# Design review: a minibinder against YoeB

The target is the bacterial putative mRNA interferase YoeB.

Target sequence: MSYHLEFSDQTKIDIAFHKKAGDKAILKKLNSLLEELSEHPRTGTGQIEILKYYAEETFSRRINREHRLIYRIREETVQVLVLSAYGHY

Starting binder sequence: MSELEKLKAIIKKRQRKRLKRVHKILKFEVKNAPKKYKQAYKEVYEMAKELLKKDLNYDDFNKSFMKIIRAKNRILIDLLLFGKPEELNQ

The two are predicted to dock like this:
């Protein structure tokens, strides 16, 4: 089952930052992670963590040492909402 | 109607509602996406438009719908990660 990807404004800003910085390794990893999210958002690479203190179930995947991909899964609408792609807690 | 057939009918109705939403998004992108991506969005938009006209069984509908979703996702990921800055500001 393929999930419809939606990107928050913050995620678009974060991706634009990585592009401007010229970090090809981050962009390559993001491409891989986003493809995984579209096909199997609950499994895969990036040391998946569930962030417990959000009102809605929220997931984190590692992009690299410094950065995380934060997202939510909407099973009722078969969507993945990508919330951010910069920094970590 | 069996419980399985009732469940399939509910899911199919939900999936058609999702397709209508995706079709609206694609219609917007055909008009507003960067020039380089407009034709790709148009092709997926036409796929969605044609699927909305059909009365397929659950399995054939889902197969066609997943093709549309995958195609839309691919265009969007390519635009966001590898599109040129001037293309993103249109």
């Amino acid at each position: 089952m393929s999930y419809h990807l939606e990107f928050s404004d913050q995620t678009k800003i974060d991706i634009a930052f990585h592009k401007k910085a010229g970090d090809k390794a981050i962009l390559k990893k993001l491409n891989s992670l986003l493809e995984e999210l579209s096909e199997h958002p609950r499994t895969g690479t990036g040391q998946i963590e569930i962030l417990k203190y959000y009102a809605e179930e929220t997931f984190s995947r590692r992009i690299n040492r410094e950065h995380r991909l934060i997202y939510r899964i909407r099973e009722e609408t078969v969507q993945v909402l990508v919330l951010s792609a910069y920094g970590h807690y | 109607m069996s419980e399985l057939e009732k469940l399939k009918a509910i899911i199919k109705k939900r999936q058609r509602k999702r397709l209508k939403r995706v079709h609206k998004i694609l219609k917007f992108e055909v008009k507003n996406a960067p020039k380089k991506y407009k034709q790709a969005y148009k092709e997926v938009y036409e796929m969605a438009k044609e699927l909305l006209k059909k009365d397929l069984n659950y399995d054939d509908f889902n197969k066609s719908f997943m093709k549309i979703i995958r195609a839309k996702n691919r265009i969007l990921i390519d635009l966001l990660l590898f599109g040129k800055p001037e293309e993103l500001n249109q």

All structures and binding outcomes here are computed predictions, and none has been checked by experiment.

## Helix 3 and the loop that follows it

The first variant combines I69V, in the binder's helix 3, with G83D, in the loop after it. Its predicted affinity for the target stays about level with that of the starting design.

Val69 is a carbon smaller than isoleucine but rests against the same target residues, Ser2 and His4. Asp83 keeps the hydrogen bond that glycine makes to the target's Lys19, a bond that uses the binder's backbone and needs no particular side chain. A salt bridge also appears between the binder's Arg21 and the target's Glu6, without a net benefit. The starting design remains the incumbent, the best design so far and the basis for the next variant.

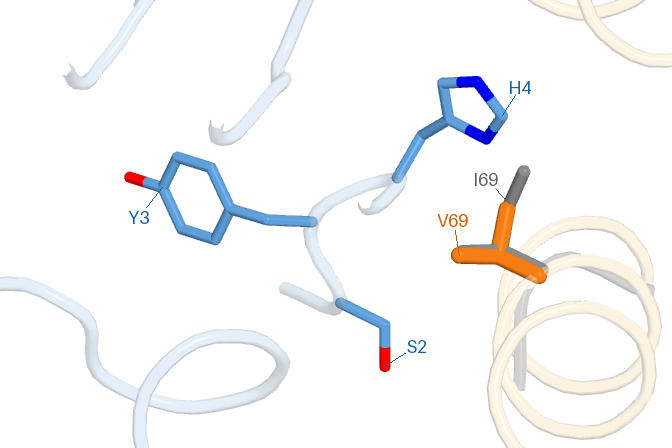
The I69V replacement beside the target's Ser2, Tyr3 and His4, with the old side chain in gray, the new one in orange and target residues in blue. Throughout, dashed lines are the polar contacts of just the one model drawn; only those that persist from model to model count as bonds in the text.

With G83A alone, the binder's modelled hold on the target tightens. The backbone hydrogen bond to the target's Lys19 is present before and after, so the contacts do not explain the gain. Alanine allows fewer backbone conformations than glycine and may steady the loop. If so, any similar benefit from aspartate in the previous variant may be offset by its charge or by the accompanying I69V. G83A is carried forward.

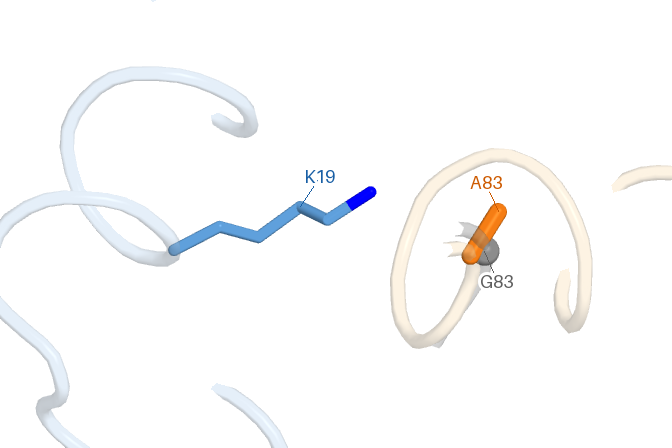
The G83A replacement with the target's Lys19.

From what the model says, pairing M66K with L76D likely enhances binding. Both replacements exchange a hydrophobic side chain on helix 3 for a charged one. The binder's Met66 lies against the target's Met1, whereas Lys66 only grazes Met1, Ser2 and Glu39. Likewise, the binder's Leu76 leans on the target's Phe7, whereas Asp76 makes just glancing contact with His4, Leu5 and Phe7.

A turn further along the helix, the binder's Leu80 gains packing against the target's Lys12 and Ile15. The helix may therefore settle more favorably, and lysine may suit the neighborhood of the acidic Glu39, but neither replacement can be credited separately. Both enter the incumbent.

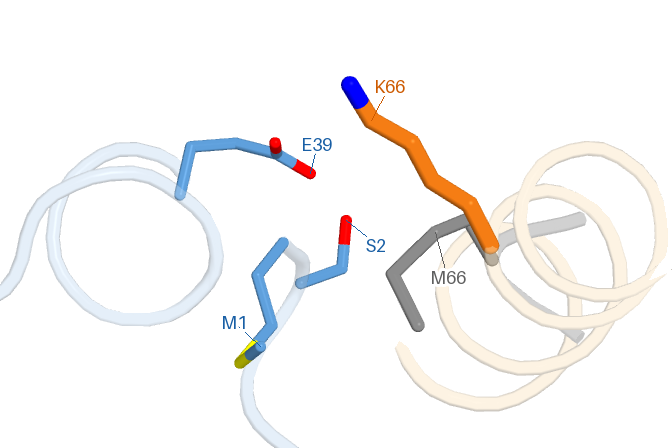
The M66K replacement near the target's Met1, Ser2 and Glu39.

## Helix 3 against the target's hydrophobic patch

The combination of R74M and I77N is predicted to reduce affinity greatly compared with the incumbent. In the incumbent, the binder's Arg74 forms a hydrogen bond with the target's Asn31 and a salt bridge with Glu35. The binder's Ile77 nestles against Leu5, on a target strand, and Leu34, on a target helix.

The variant cannot be placed reliably on the target, so its contacts are unknown. Methionine cannot reproduce arginine's polar bonds, and asparagine would bring an amide against leucines that offer it no side-chain partner. Either could contribute to the loss, and neither is kept.

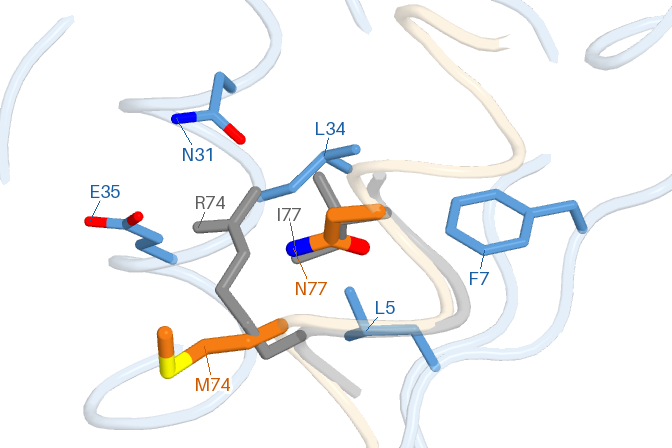
The I77N and R74M replacements with the target's Leu5, Phe7, Asn31, Leu34 and Glu35.

As a result of K72A and I77F together, computed affinity decreases sharply. The binder's Lys72 lies along the target's His4 and hydrogen-bonds to it, while Ala72 has no lasting contact with the target. Phe77 retains isoleucine's contacts with the target's Leu5 and Leu34 and extends to Phe7 and Glu35.

The surroundings rearrange as well. The binder's Ile25 and Asn73 now meet the target's His4, but Asn73 stops packing against the target's Leu5, and the binder's Arg70 loses its hydrogen bond to Ser2. The ring may be too bulky for the helix to sit as before, although its effect cannot be separated from the loss of the lysine. The incumbent stands.

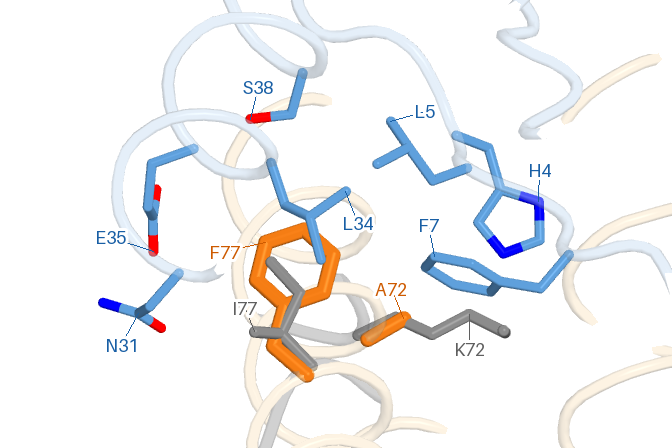
The I77F and K72A replacements among the target's His4, Leu5, Phe7, Leu34 and Glu35.

The next variant carries I77Q and L81M; its predicted binding is greatly diminished. In the incumbent, Ile77 covers the target's Leu5 and Leu34, and Leu81 fits among the target's Ile15, Leu30, Asn31 and Leu34. No dependable bound arrangement emerges for the variant. Glutamine puts a polar group at a hydrophobic position, while methionine stays nonpolar but is more flexible than leucine. Suspicion falls on the loss of Ile77, which this variant shares with the previous two, though each includes a second replacement. The pair is set aside.

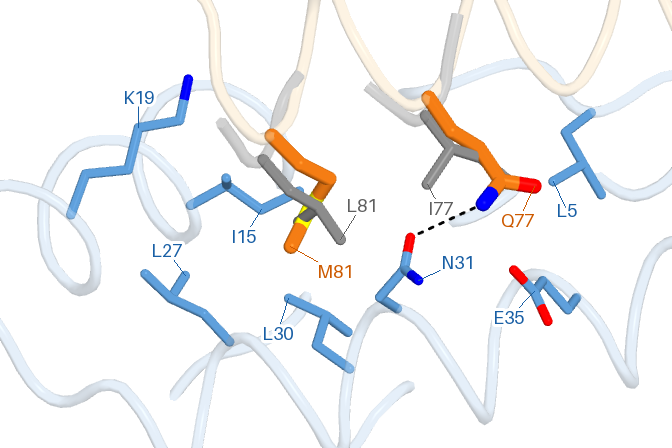
The L81M and I77Q replacements with target residues including Leu5, Ile15, Leu30 and Asn31.

For the L81E variant, predicted affinity falls steeply relative to the incumbent. Again the model cannot position the binder with confidence, and here a single replacement is responsible. The target's Ile15, Leu30 and Leu34 give the binder's Leu81 a largely hydrocarbon setting. Glutamate would have to shed water to enter it, with no positive partner among those residues, which plausibly accounts for the loss. Leu81 stays.

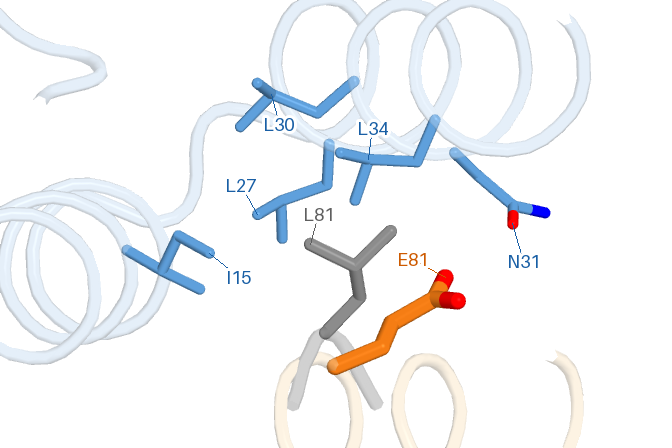
The L81E replacement with the target's Ile15, Leu27, Leu30, Asn31 and Leu34.

## Helix 3 along the target's N-terminal segment and helix face

With N73I, the binder's predicted hold on the target loosens. The binder's Asn73 hydrogen-bonds to the target backbone at Tyr3 and Leu5 and also packs against Leu5. An amide suits an exposed stretch of backbone because it can both donate and accept hydrogen bonds. Ile73 touches the target's Leu5 and Ser38, but its side chain can do neither.

The binder's Lys72 also loses its hold on the target's His4, and its Arg18 loses a hydrogen bond to the backbone of Thr77. New packing between the binder's Ile77 and the target's Glu35 apparently does not make up for these losses, and Asn73 is retained.

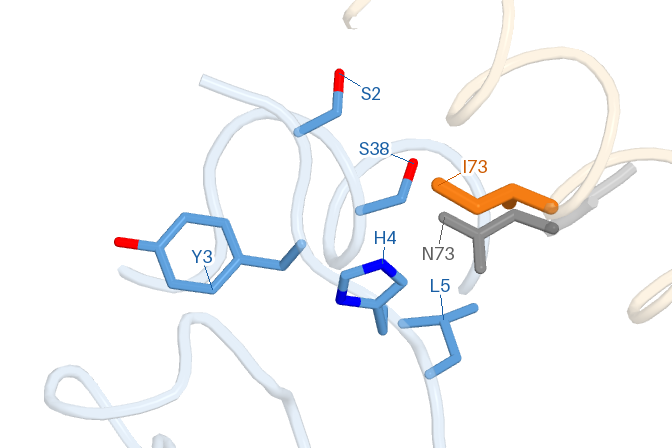
The N73I replacement beside the target's Ser2, Tyr3, His4, Leu5 and Ser38.

According to the model, I69N likely has little effect on binding. The binder's Ile69 rests on the target's Ser2 and His4. Asn69 gives up His4 but stays against Ser2 and adds a hydrogen bond to its backbone.

Elsewhere, the binder's Ile11, Arg14 and Arg18 gain packing against the target's Met1, Glu76 and His4, respectively, while its Arg70 and Lys72 lose their hydrogen bonds to Ser2 and His4. Gains and losses seem to cancel, and the incumbent is unchanged.

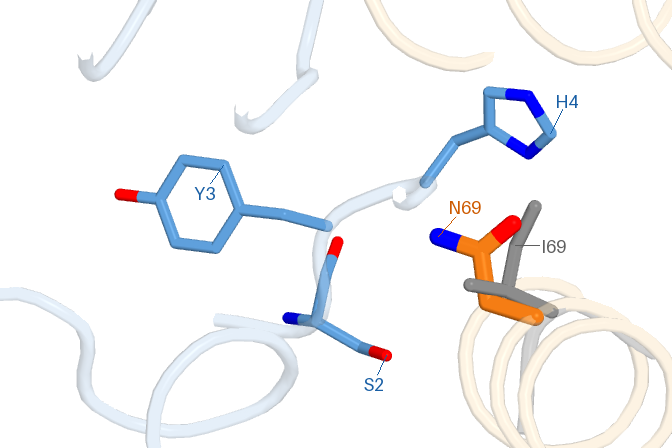
The I69N replacement with the target's Ser2, Tyr3 and His4.

R74L, compared with the incumbent, is predicted to reduce affinity. The binder's Arg74 reaches the target helix to form a hydrogen bond with Asn31 and a salt bridge with Glu35. Leu74 makes neither and merely brushes Glu35, while the binder's Arg18 picks up packing against the target's Thr77. With position 74 changed on its own, the result suggests that this polar part of the target favors a long, positively charged partner. Arg74 stays.

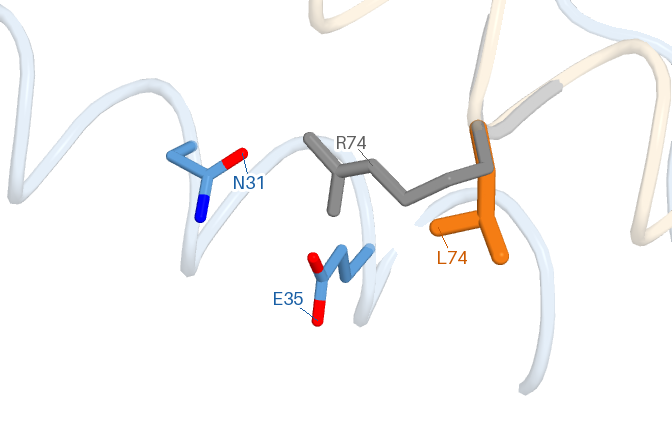
The R74L replacement opposite the target's Asn31 and Glu35.

As a result of F82S, expected affinity decreases. Phe82, at the end of the binder's helix 3, lies against the target's Asn31, whereas serine keeps no consistent contact with the target. A broad ring can cover even a polar residue, and the loss of that cover is a likely cause. Serine may also support the helix end less well. The replacement is dropped.

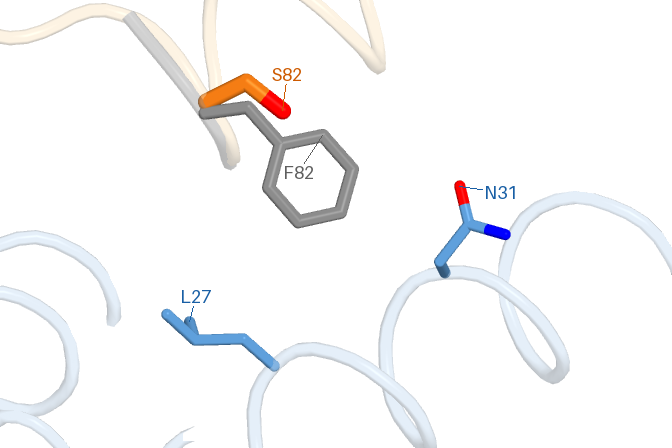
The F82S replacement near the target's Leu27 and Asn31.

## Helix 1 and further positions around helix 3

Another variant carries D59E; predicted binding is essentially preserved. Position 59 lies earlier in the binder's helix 3, and neither aspartate nor glutamate engages the target in a sustained way. The binder's Arg18 gains packing against the target's Thr77, to no evident advantage. A level result is reasonable for a replacement that conserves charge away from the interface, and the incumbent keeps Asp59.

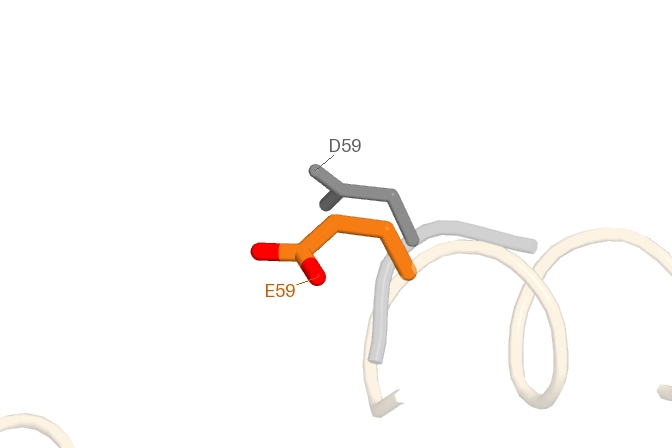
The D59E replacement, with no target residue near enough to be shown.

For the R18W variant, modelled affinity stays about level with the incumbent's. Arg18, on the binder's helix 1, hydrogen-bonds to the backbone of the target's Thr77 and leans on Val78. Trp18 bonds instead to the backbone of the neighboring Glu76 and lies across Thr77 and Val78. One large hydrogen-bond donor appears to stand in for another, which suggests that a positive charge is unnecessary here. R18W is not carried forward.

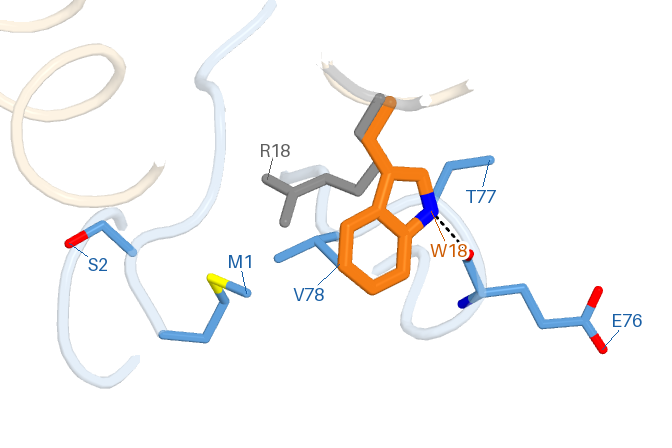
The R18W replacement with the target's Met1, Ser2, Glu76, Thr77 and Val78.

The model indicates that D76N likely makes no appreciable difference to binding. Like aspartate, asparagine at this helix 3 position only skims the target's His4, Leu5 and Phe7. The binder's Arg18 again adds packing against the target's Thr77. Since a neutral side chain of similar shape does about as well, the earlier gain from M66K with L76D probably does not depend on a negative charge at position 76. Asp76 remains in the incumbent.

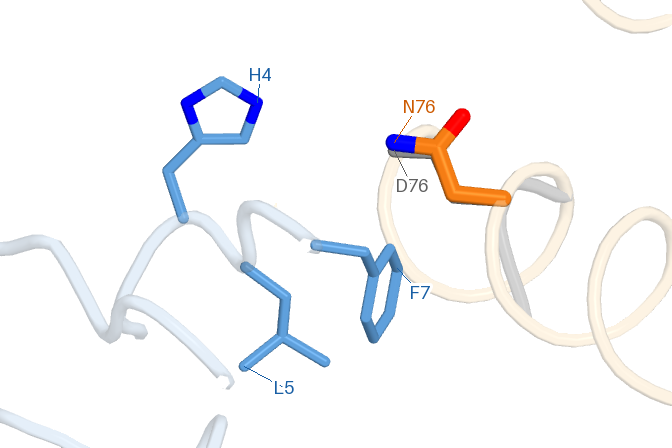
The D76N replacement beside the target's His4, Leu5 and Phe7.

R21Y together with L81I is predicted to leave affinity close to that of the incumbent. On helix 1, Tyr21 replaces arginine's salt bridge to the target's Glu6 with a hydrogen bond, and the binder's Val22 comes against the target's His4. On helix 3, Ile81 keeps leucine's contacts with the target's Leu30 and Asn31, loses Ile15 and Leu34, and gains Leu27.

Set beside L81E, this suggests that position 81 tolerates a different hydrophobic shape much better than a negative charge, although opposing effects of the two replacements cannot be excluded. Neither is adopted.

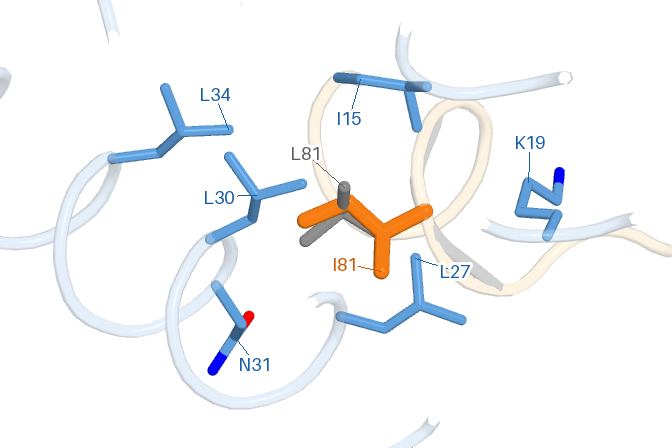
The L81I replacement among the target's Ile15, Lys19, Leu27, Leu30, Asn31 and Leu34.

As a result of R18T, predicted affinity increases. Thr18 preserves the hydrogen bond to the backbone of the target's Thr77 but gives up arginine's packing against Val78. Further along helix 1, the binder's Ile11 and Gln15 now meet the target's Met1, and its Arg14 settles against Glu76.

Arginine, tryptophan and threonine all bond to the backbone of this target loop, but only threonine is short. A reasonable inference is that it keeps the bond while making room for the rest of the helix to approach. R18T joins the incumbent.

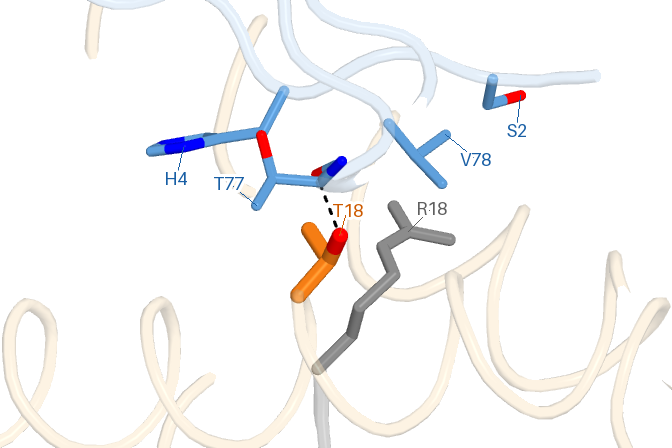
The R18T replacement with the target's Ser2, His4, Thr77 and Val78.

A further variant carries R14N and A83S; computed binding is roughly preserved. The binder's Arg14 lies against the target's Glu75 and Glu76 and forms a salt bridge with Glu76, whereas Asn14 retains only the packing against Glu76. In the binder's loop, Ser83 keeps the backbone hydrogen bond to the target's Lys19 and also bonds to it through the hydroxyl. The gain in the loop may offset the loss on helix 1, or both may matter little. The incumbent stays as it is.

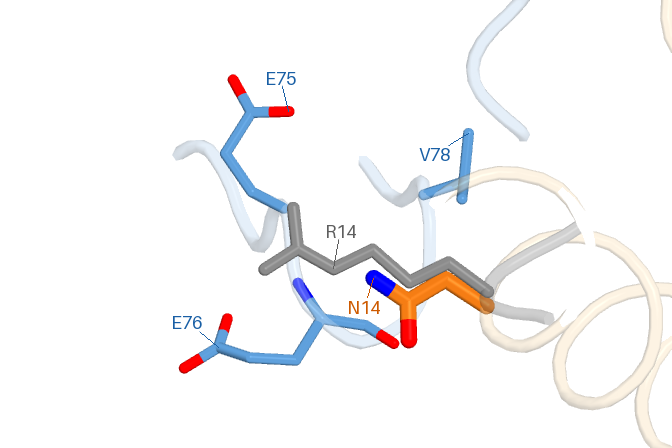
The R14N replacement near the target's Glu75, Glu76 and Val78.

## The interface as a whole

The best design of the series carries R18T, M66K, L76D and G83A. Its predicted binding is far better than that of the starting design, and its interface is modelled with confidence.

Final binder sequence: MSELEKLKAIIKKRQRKTLKRVHKILKFEVKNAPKKYKQAYKEVYEMAKELLKKDLNYDDFNKSFKKIIRAKNRIDIDLLLFAKPEELNQ

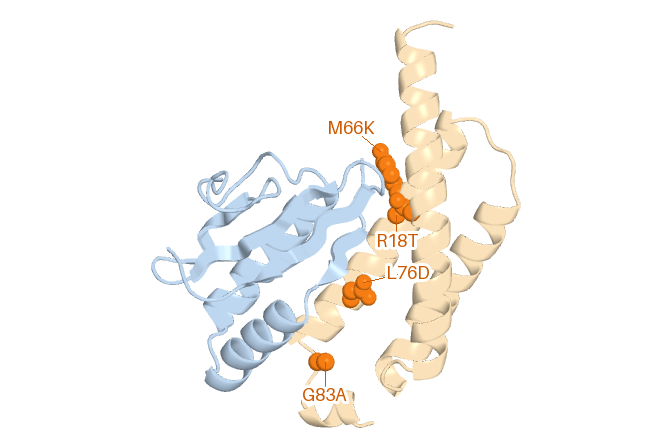
The final complex, with the target in pale blue, the binder in pale orange and the side chains that differ from the starting design as orange spheres.

The predictions favor a binder whose helix 3 presents branched hydrophobic side chains to the patch formed by the target's Leu5, Phe7, Ile15, Leu30 and Leu34. The binder's Ile77, Leu80 and Leu81 fill this role, with the ring of Phe82 covering the target's Asn31 alongside. Next to them, the predictions favor specific polar partners: asparagine at binder position 73 for the target backbone at Tyr3 and Leu5, and arginine at 74 for the target's Asn31 and Glu35.

Around this center, the preference is for a short hydrogen-bonding side chain, threonine, at binder position 18, for alanine over glycine at 83, and for Lys66 with Asp76 over the original hydrophobic pair. There is some latitude at binder positions 59 and 69, and asparagine serves about as well as aspartate at 76.

The predictions argue against a negative charge at binder position 81, against aliphatic substitutes for Asn73 or Arg74, and against shrinking Phe82 to a small polar residue. Polar or bulky aromatic side chains at 77 are also best avoided, with the caution that each appears only alongside another replacement.